The starting design was a 115-residue nanobody directed at thioredoxin-2 from Ecdysozoa. No binding was measured; all structures and outcomes here were computed. Numbering is sequential along each chain.

Target: MVGEVCLIENLEDLTSKLEKAGDKLVVIDFFAIWCGPCKMIGPKVAELAKEMEDVIFLKVDVDECEDVAAQYQISSMPTFVFIKNSKVLESFAGANYDKLKNTIQKHK

Starting design: QVQLVESGGALVQPGGSLRLSCAASGFAASSVPQRWYRQAPGKEREWVAGMGKSGKFTSYEDSVKGRFTISRDDARNTVYLQMNSLKPEDTAVYYCNVDLGREYWGQGTQVTVSS

Here is the predicted structure of the unmutated complex.
């Protein structure tokens, strides 16, 4: 989990990972394999996960986990959701790497 | 037999609109994600838009966001790309594409935006 972007398998898996995160910032990358911008930013998110061991990075394939995507009201990809202590701090859509980094620094 | 047939390409003036169609046969369009690509002369084919199999999730290349809309009519087994506020840089051959274990492509439809 630390140092990598962990693929979420289902809602129970997400709940478990959020509980295990303690008070660390959790970043969820909602993506789809057919999404061009998701493919472009994905490697950059993986680099952040290696650099920021104090932040938990998760990813959710919306086609494989529609129930998770519905719970977070996801319709556009990529969408990043920022969580601390199991509460959503904010979210935004779009493959904006600078905004991703700034938002992480804001909340970690 | 899996087949994709694009239509609707035309010559239009800047600011105009077109709706492209991709008629699918040999599979249900609702069973897989759909994608639109385009290729301008002398350039590599680029991804334009995609939609998940449920129809609930979409994504667009930045230069077309707010101008292009992907949609699907399951009764007609047809995927659409509505293109508004067309610009000369949108000039390209547009292709629809699916992955059913291997990728399938239509023959493409030419869109030309010129005054």
């Amino acid at each position: 989990m630390v140092g990598e972007v962990c693929l979420i398998e289902n809602l129970e898996d997400l709940t478990s990972k959020l509980e295990k995160a303690g008070d660390k910032l959790v970043v969820i990358d909602f993506f789809a394999i057919w999404c061009g911008p998701c493919k472009m930013i994905g490697p950059k998110v993986a680099e952040l996960a290696k650099e920021m061991e104090d932040v938990i990075f998760l990813k959710v394939d919306v086609d494989e986990c529609e129930d998770v995507a519905a719970q977070y009201q996801i319709s556009s990809m990529p969408t990043f959701v920022f969580i601390k202590n199991s509460k959503v701090l904010e979210s935004f859509a779009g493959a904006n790497y600078d905004k991703l980094k700034n938002t992480i620094q804001k909340h970690k | 037999q899996v087949q994709l047939v694009e239509s609707g390409g035309a010559l239009v003036q800047p600011g105009g609109s077109l709706r492209l169609s991709c008629a699918a046969s040999g599979f249900a369009a609702s069973s897989v994600p759909q994608r639109w690509y385009r290729q301008a002369p002398g350039k590599e084919r680029e991804w334009v838009a995609g939609m998940g199999k449920s129809g609930k999730f979409t994504s667009y290349e930045d230069s077309v966001k707010g101008r292009f809309t992907i949609s699907r009519d399951d009764a007609r087994n047809t995927v659409y790309l509505q293109m508004n506020s067309l610009k000369p840089e949108d000039t390209a051959v547009y292709y629809c594409n699916v992955d059913l274990g291997r990728e399938y492509w239509g023959q493409g439809t030419q869109v030309t935006v010129s005054s």

The nanobody sat over the target's exposed W34, against which binder P33 and R35 (CDR1) packed, with R35 also near the like-charged target K39. Framework W47 hydrogen-bonded to the W34 backbone and covered target C35, G36 and P37. In CDR2, F57 lay across a largely nonpolar patch, while T58 and S59 hydrogen-bonded to the backbone of target S75 and M77, respectively. Each mutant was built on and compared with the reference, the best design up to that point.

## Mutant 1: P33L+G50L+F57Y

Binder P33 rested on target W34, G50 (CDR2) grazed it, and F57 covered target W34, V62, E66, A69, I74, S75 and M77. With these substitutions, the nanobody was predicted to be a far weaker binder. No reliable pose emerged. All three added bulk near W34, so crowding was plausible.

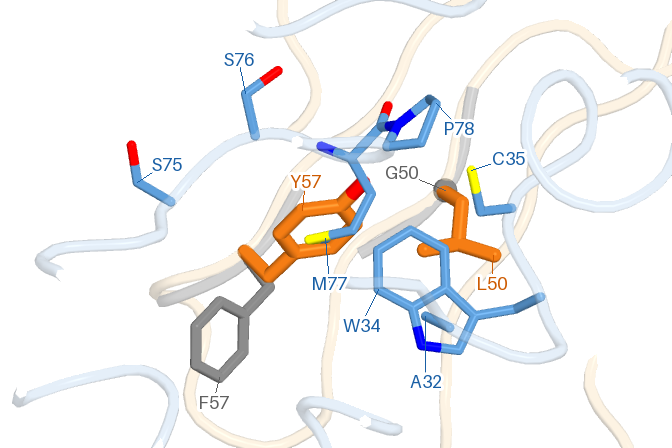
F57Y and G50L laid onto the earlier pose near target W34 and M77, with old side chains gray, new ones orange and target residues blue. Here and below, any dashes link polar atoms that lie close in one sampled model; the discussion ignores those that don't recur across predictions.

## Mutant 2: P33I+S54M+F57Y

Alongside P33 and F57, this mutant changed S54 (CDR2), which brushed target E66. It was modelled as much less able to bind, and its placement was uncertain. Like mutant 1, it carried Y57 and a larger residue 33, but neither was tested alone.

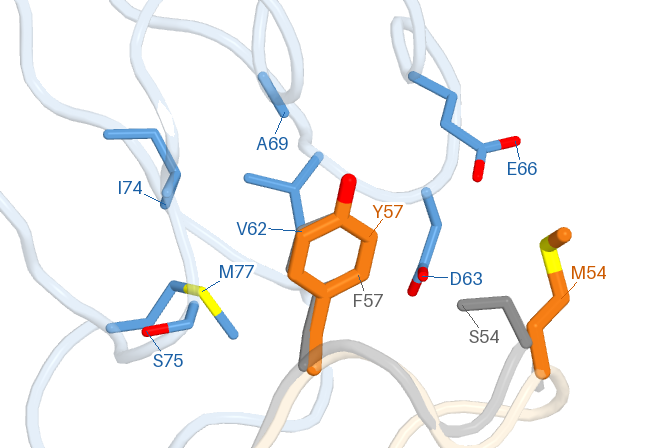
F57Y and S54M near target V62, E66 and I74.

## Mutant 3: T58F

Binder T58 made a backbone-to-backbone hydrogen bond with target S75. The predicted interface with T58F was better, and this became the reference. F58 kept that bond and added one to the target M77 backbone. The ring had no packing partner on the target, so it may have helped indirectly by positioning the CDR2 strand.

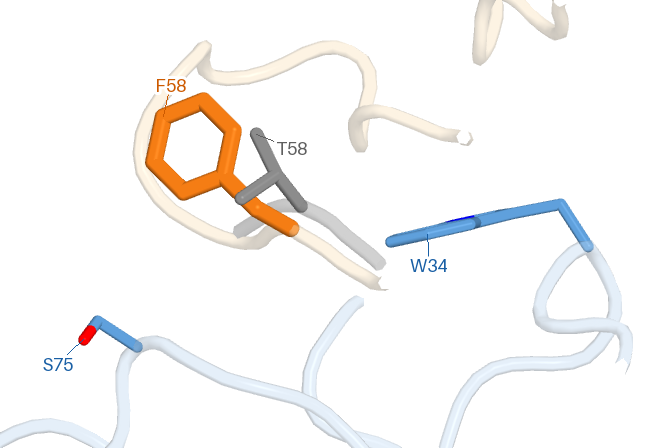
T58F with target W34 and S75.

## Mutant 4: P33A+Q34N+F57V

Binder P33 touched target W34, binder Q34 (CDR1) had no lasting contact, and F57 spanned the nonpolar patch. Recognition was expected to deteriorate sharply. A33 still met W34, as did binder S59, and N34 stayed out of contact. V57 reached only target V62 and M77, suggesting an underfilled patch.

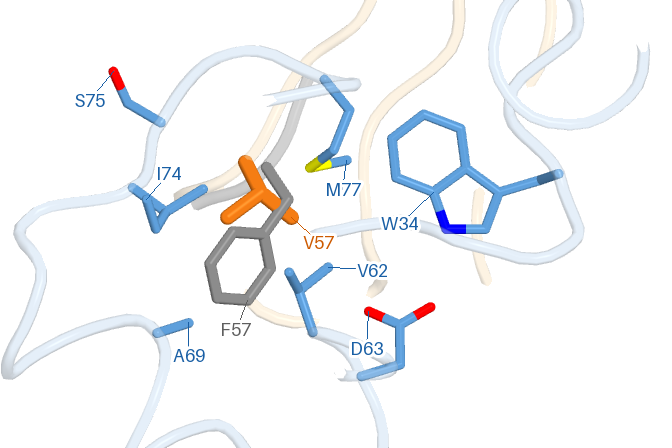
F57V among target W34, V62, I74 and M77.

## Mutant 5: P33A+M51V+F57V

Here the substitutions at P33 and F57 were joined by one at M51 (CDR2), which only skimmed target W34. The prediction was a large regression, with no dependable pose. Losing the ring at 57 may again have been costly in this CDR2 loop.

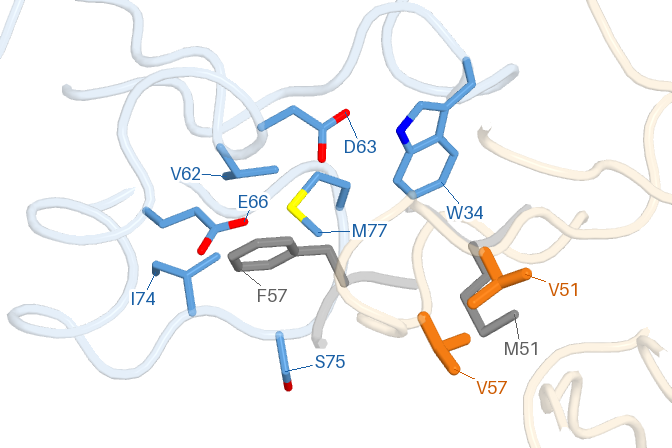
F57V and M51V laid onto the earlier pose near target W34, V62 and M77.

## Mutant 6: G52S+F57V

Binder G52 (CDR2) lay at the edge of target W34 and D63, and F57 filled the adjoining patch. The pair gave a stronger predicted binder and became the reference.

V57 now packed against target V62, I74, S75, S76 and M77, while S52 lightly touched W34, V62 and D63. Binder K53 gained a backbone hydrogen bond to target D63, and binder P33 and W47 gained packing on D63 and W34, respectively. Serine, less flexible than glycine, may have set the loop so that valine could seat fully, although G52S was never tested alone.

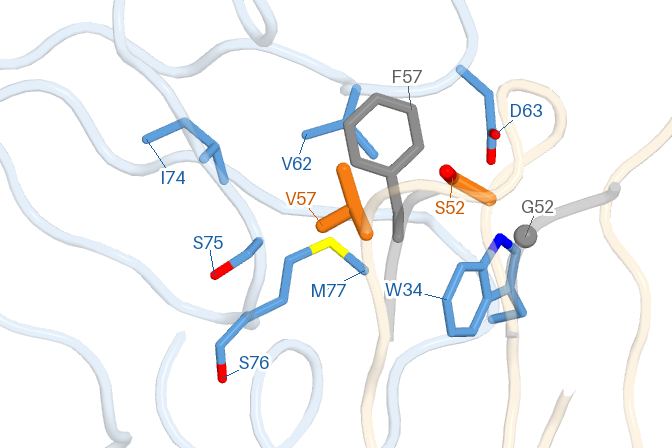
F57V and G52S beside target V62, D63, I74 and M77.

## Mutant 7: S52Y+S59A

Binder S52 grazed target W34, V62 and D63. S59 packed on target W34, C35 and M77 and hydrogen-bonded to the M77 backbone. The mutant was modelled as far less able to bind, and no convincing pose was found. Tyrosine may have been too large, and alanine lacked a hydroxyl for hydrogen bonding; either could have mattered.

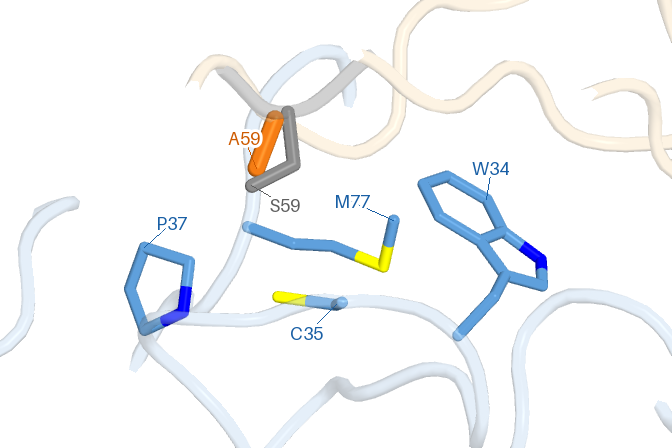
S59A laid onto the earlier pose by target W34, C35 and M77.

## Mutant 8: P33A

Binder P33 lay against target W34 and D63. The predicted interface with P33A was about equal to the reference, which was retained. A33 kept W34 and lost D63, suggesting that a methyl group sufficed here.

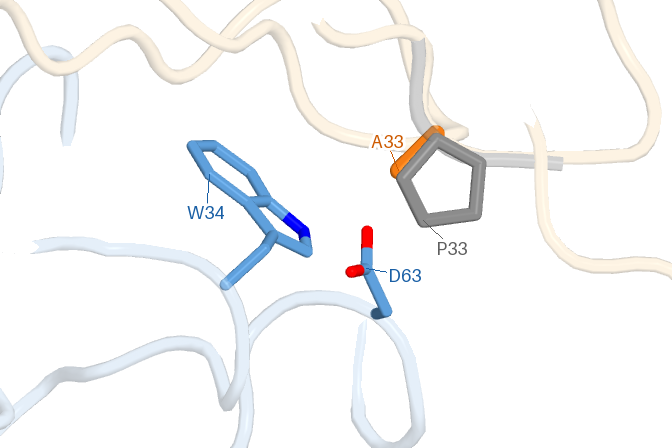
P33A beside target W34 and D63.

## Mutant 9: S52M+F58Y

Binder S52 sat close to target W34, V62 and D63, and F58 paired with the backbone of target S75 and M77. Recognition was expected to fall steeply. Without a trustworthy pose the cause was unclear, though methionine may have overfilled the space at 52.

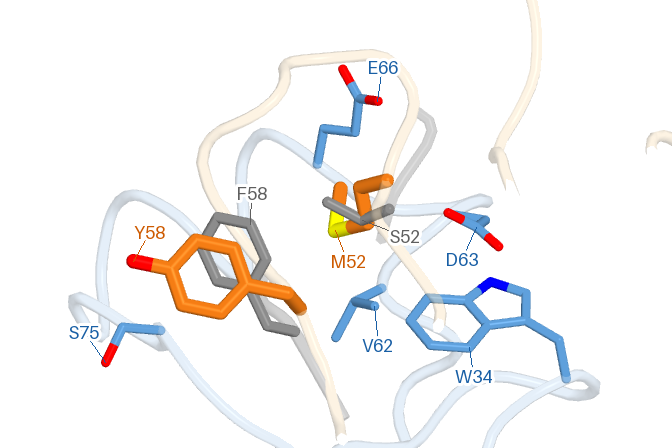
S52M and F58Y near target W34, D63 and S75.

## Mutant 10: S52V+K56Y

This mutant replaced S52 and K56 (CDR2), the latter only brushing target I74 and S75. It was computed to be a major step back. V52 packed more closely on target W34, V62 and D63, and Y56 remained peripheral, but binder K53 lost a salt bridge to target E66. The branched valine may have shifted its neighbor, though Y56 could also have contributed.

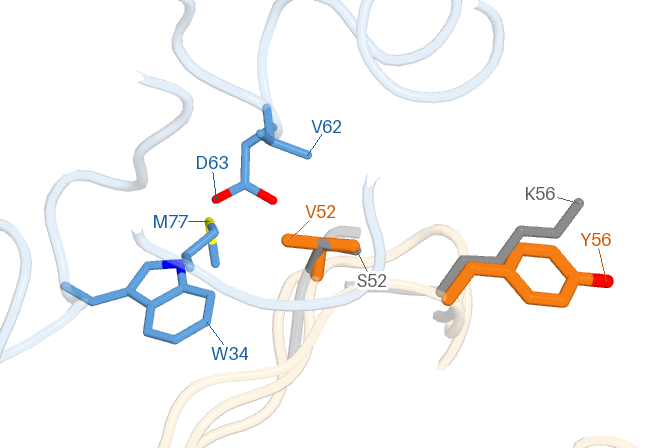
S52V and K56Y with target W34, V62 and D63.

## Mutant 11: S31T+P33A+M51V

Binder S31 (CDR1) had no stable target contact, P33 touched target W34 and D63, and M51 skimmed W34. The nanobody came out a stronger predicted binder, and all three substitutions were carried forward.

T31 stayed out of contact, A33 packed on W34 and V51 still only grazed it. Binder K53 gained packing on target D63 and E66. Since P33A alone had been neutral, T31, V51 or the combination probably adjusted the loops. The contrast with mutant 5, which lacked only T31 and S52, showed how much context mattered.

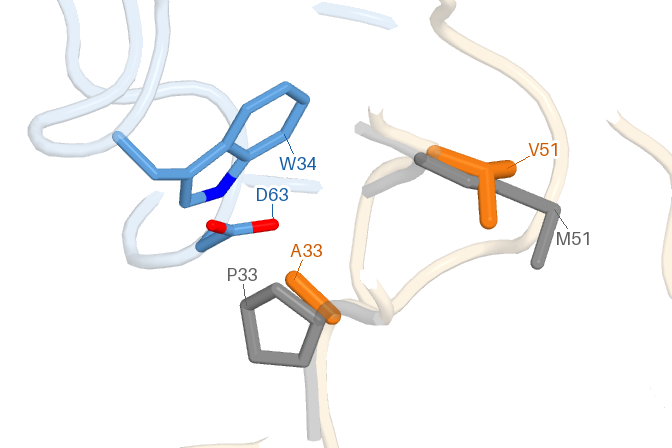
P33A and M51V near target W34 and D63.

## Mutant 12: V57F+F58T

Binder V57 packed on target V62 and I74 through M77, and F58 bonded to the S75 and M77 backbone. Restoring both starting residues was modelled to leave the nanobody much less able to bind.

T58 kept both bonds, so these did not require phenylalanine. F57 spread onto target W34, E66 and A69, and binder S52 packed on W34. However, binder K53 lost its hold on target D63, W47 lost its packing on W34, and R35 approached target K39. The ring may have displaced the loop.

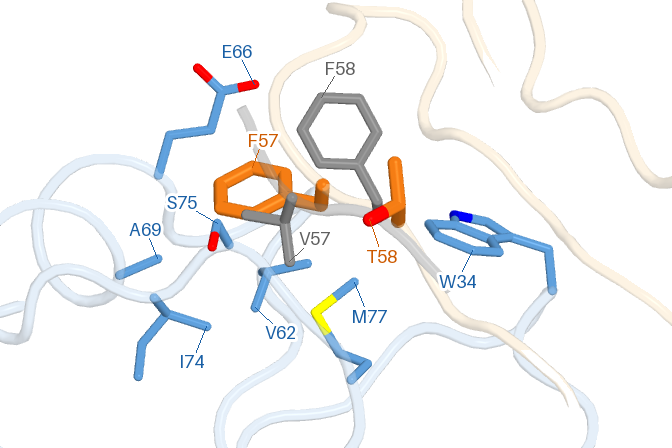
V57F and F58T with target V62, E66, S75 and M77.

## Mutant 13: G50R+F58W

Binder G50 lay just beside target W34, and F58 paired with the target backbone. The predicted interface was far worse, and no pose could be assigned with confidence. As with leucine in mutant 1, there may have been no room at 50, but the effect of W58 could not be separated.

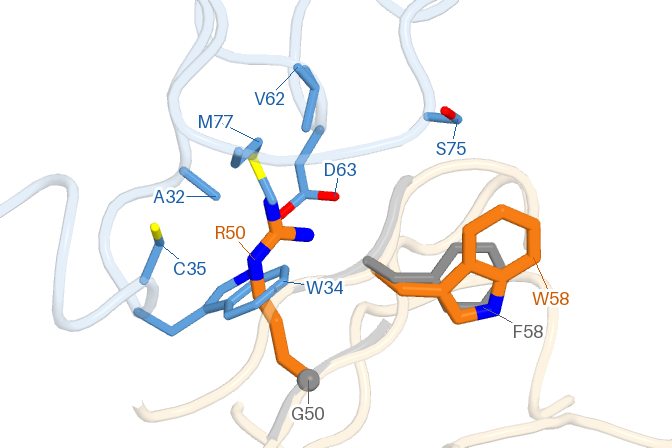
F58W and G50R laid onto the earlier pose near target W34, S75 and M77.

## Mutant 14: K56G

Binder K56 made only glancing contact with target I74 and S75. Recognition was expected to continue essentially unaltered, and the reference stayed. G56 kept the same marginal contacts, so the lysine side chain probably contributed little.

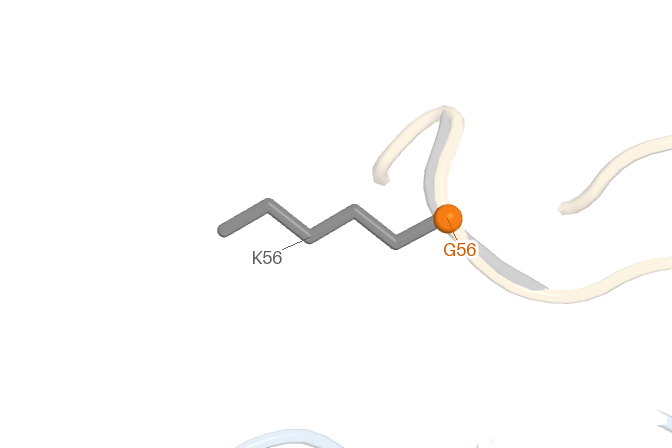
K56G, with no target residue close enough to be drawn.

## Mutant 15: S59H

Binder S59 packed on target C35 and M77 and hydrogen-bonded to the M77 backbone. S59H was a large predicted regression and was not kept. The nanobody adopted a different pose, with H59 against target W34 and the M77 bond gone. An imidazole ring probably could not fit where the small hydroxyl had.

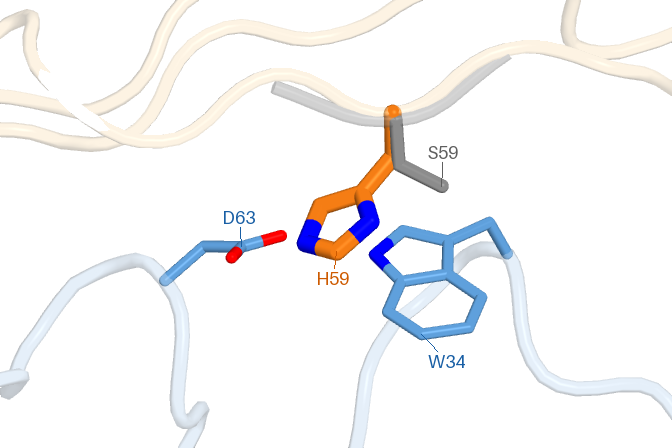
S59H near target W34 and D63, with the old binder laid onto the new pose.

## Mutant 16: A33T

Binder A33 rested on target W34. Swapping in threonine gave a weaker predicted binder, so alanine stayed. T33 still packed on W34, and binder S59 gained contact with it, but binder K53 lost its packing and salt bridge with target E66. The branched, polar side chain may have nudged the binder where alanine and proline fitted.

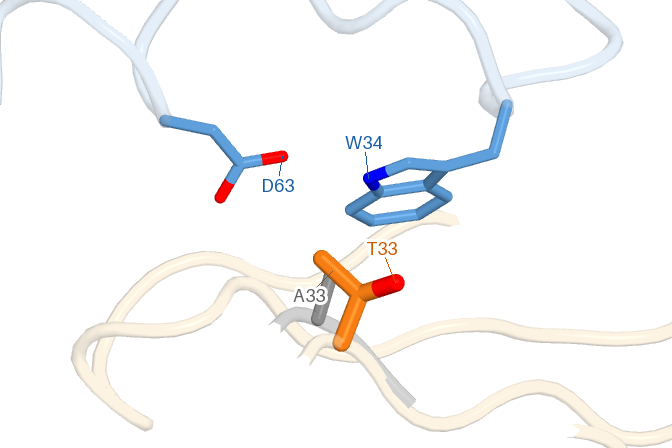
A33T beside target W34 and D63.

## Mutant 17: V57F

Binder V57 sat on target V62, I74, S75, S76 and M77. V57F alone was modelled as far less able to bind. The ring reached target E66 and A69 but gave up S75 and S76, and binder K53 lost its packing and salt bridge with E66. In this loop, unlike the starting one, phenylalanine apparently competed with K53 for space near E66.

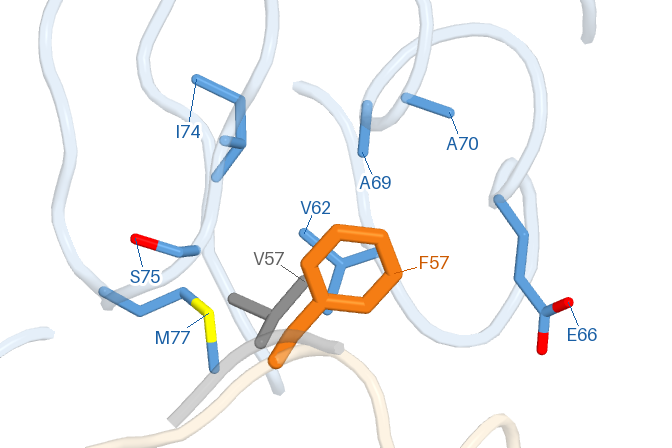
V57F among target V62, E66, A69, I74 and M77.

## What the predictions favored

The best design was mutant 11, carrying S31T+P33A+M51V+G52S+F57V+T58F. It had a confidently modelled interface and was predicted to bind far better than the start.

Final design: QVQLVESGGALVQPGGSLRLSCAASGFAASTVAQRWYRQAPGKEREWVAGVSKSGKVFSYEDSVKGRFTISRDDARNTVYLQMNSLKPEDTAVYYCNVDLGREYWGQGTQVTVSS

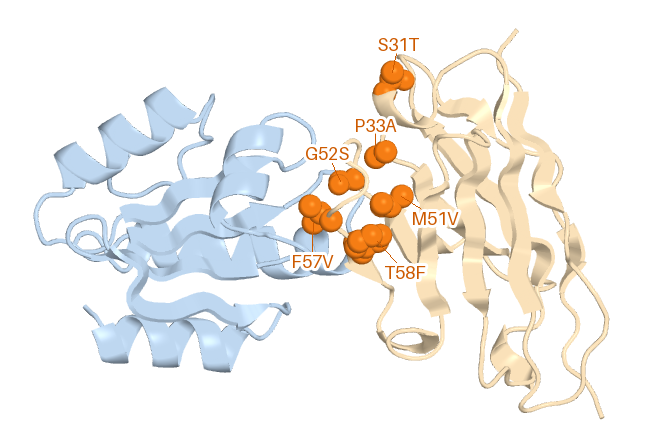
The final complex, with the target pale blue, the binder pale orange and side chains that differ from the start as orange spheres.

The predictions favored enclosing target W34 with binder A33, R35 and W47, the last also covering target C35 through P37. Alanine or proline suited position 33. Along the target's I74 to M77 loop, they favored a compact hydrophobic V57 when accompanied by S52, backbone pairing through F58, and a small hydrogen-bonding S59. The acidic target D63 and E66 were met by binder K53, through a backbone hydrogen bond and a salt bridge, with S54 also resting on E66. The side chain at 56 appeared dispensable.

The substitutions to avoid were threonine at 33, histidine at 59 and phenylalanine at 57 in the final loop. Residues larger than glycine at 50 or serine at 52 also fared badly, though only in combinations. Extra packing was a poor trade in these predictions whenever K53 lost its grip on the target's acidic residues.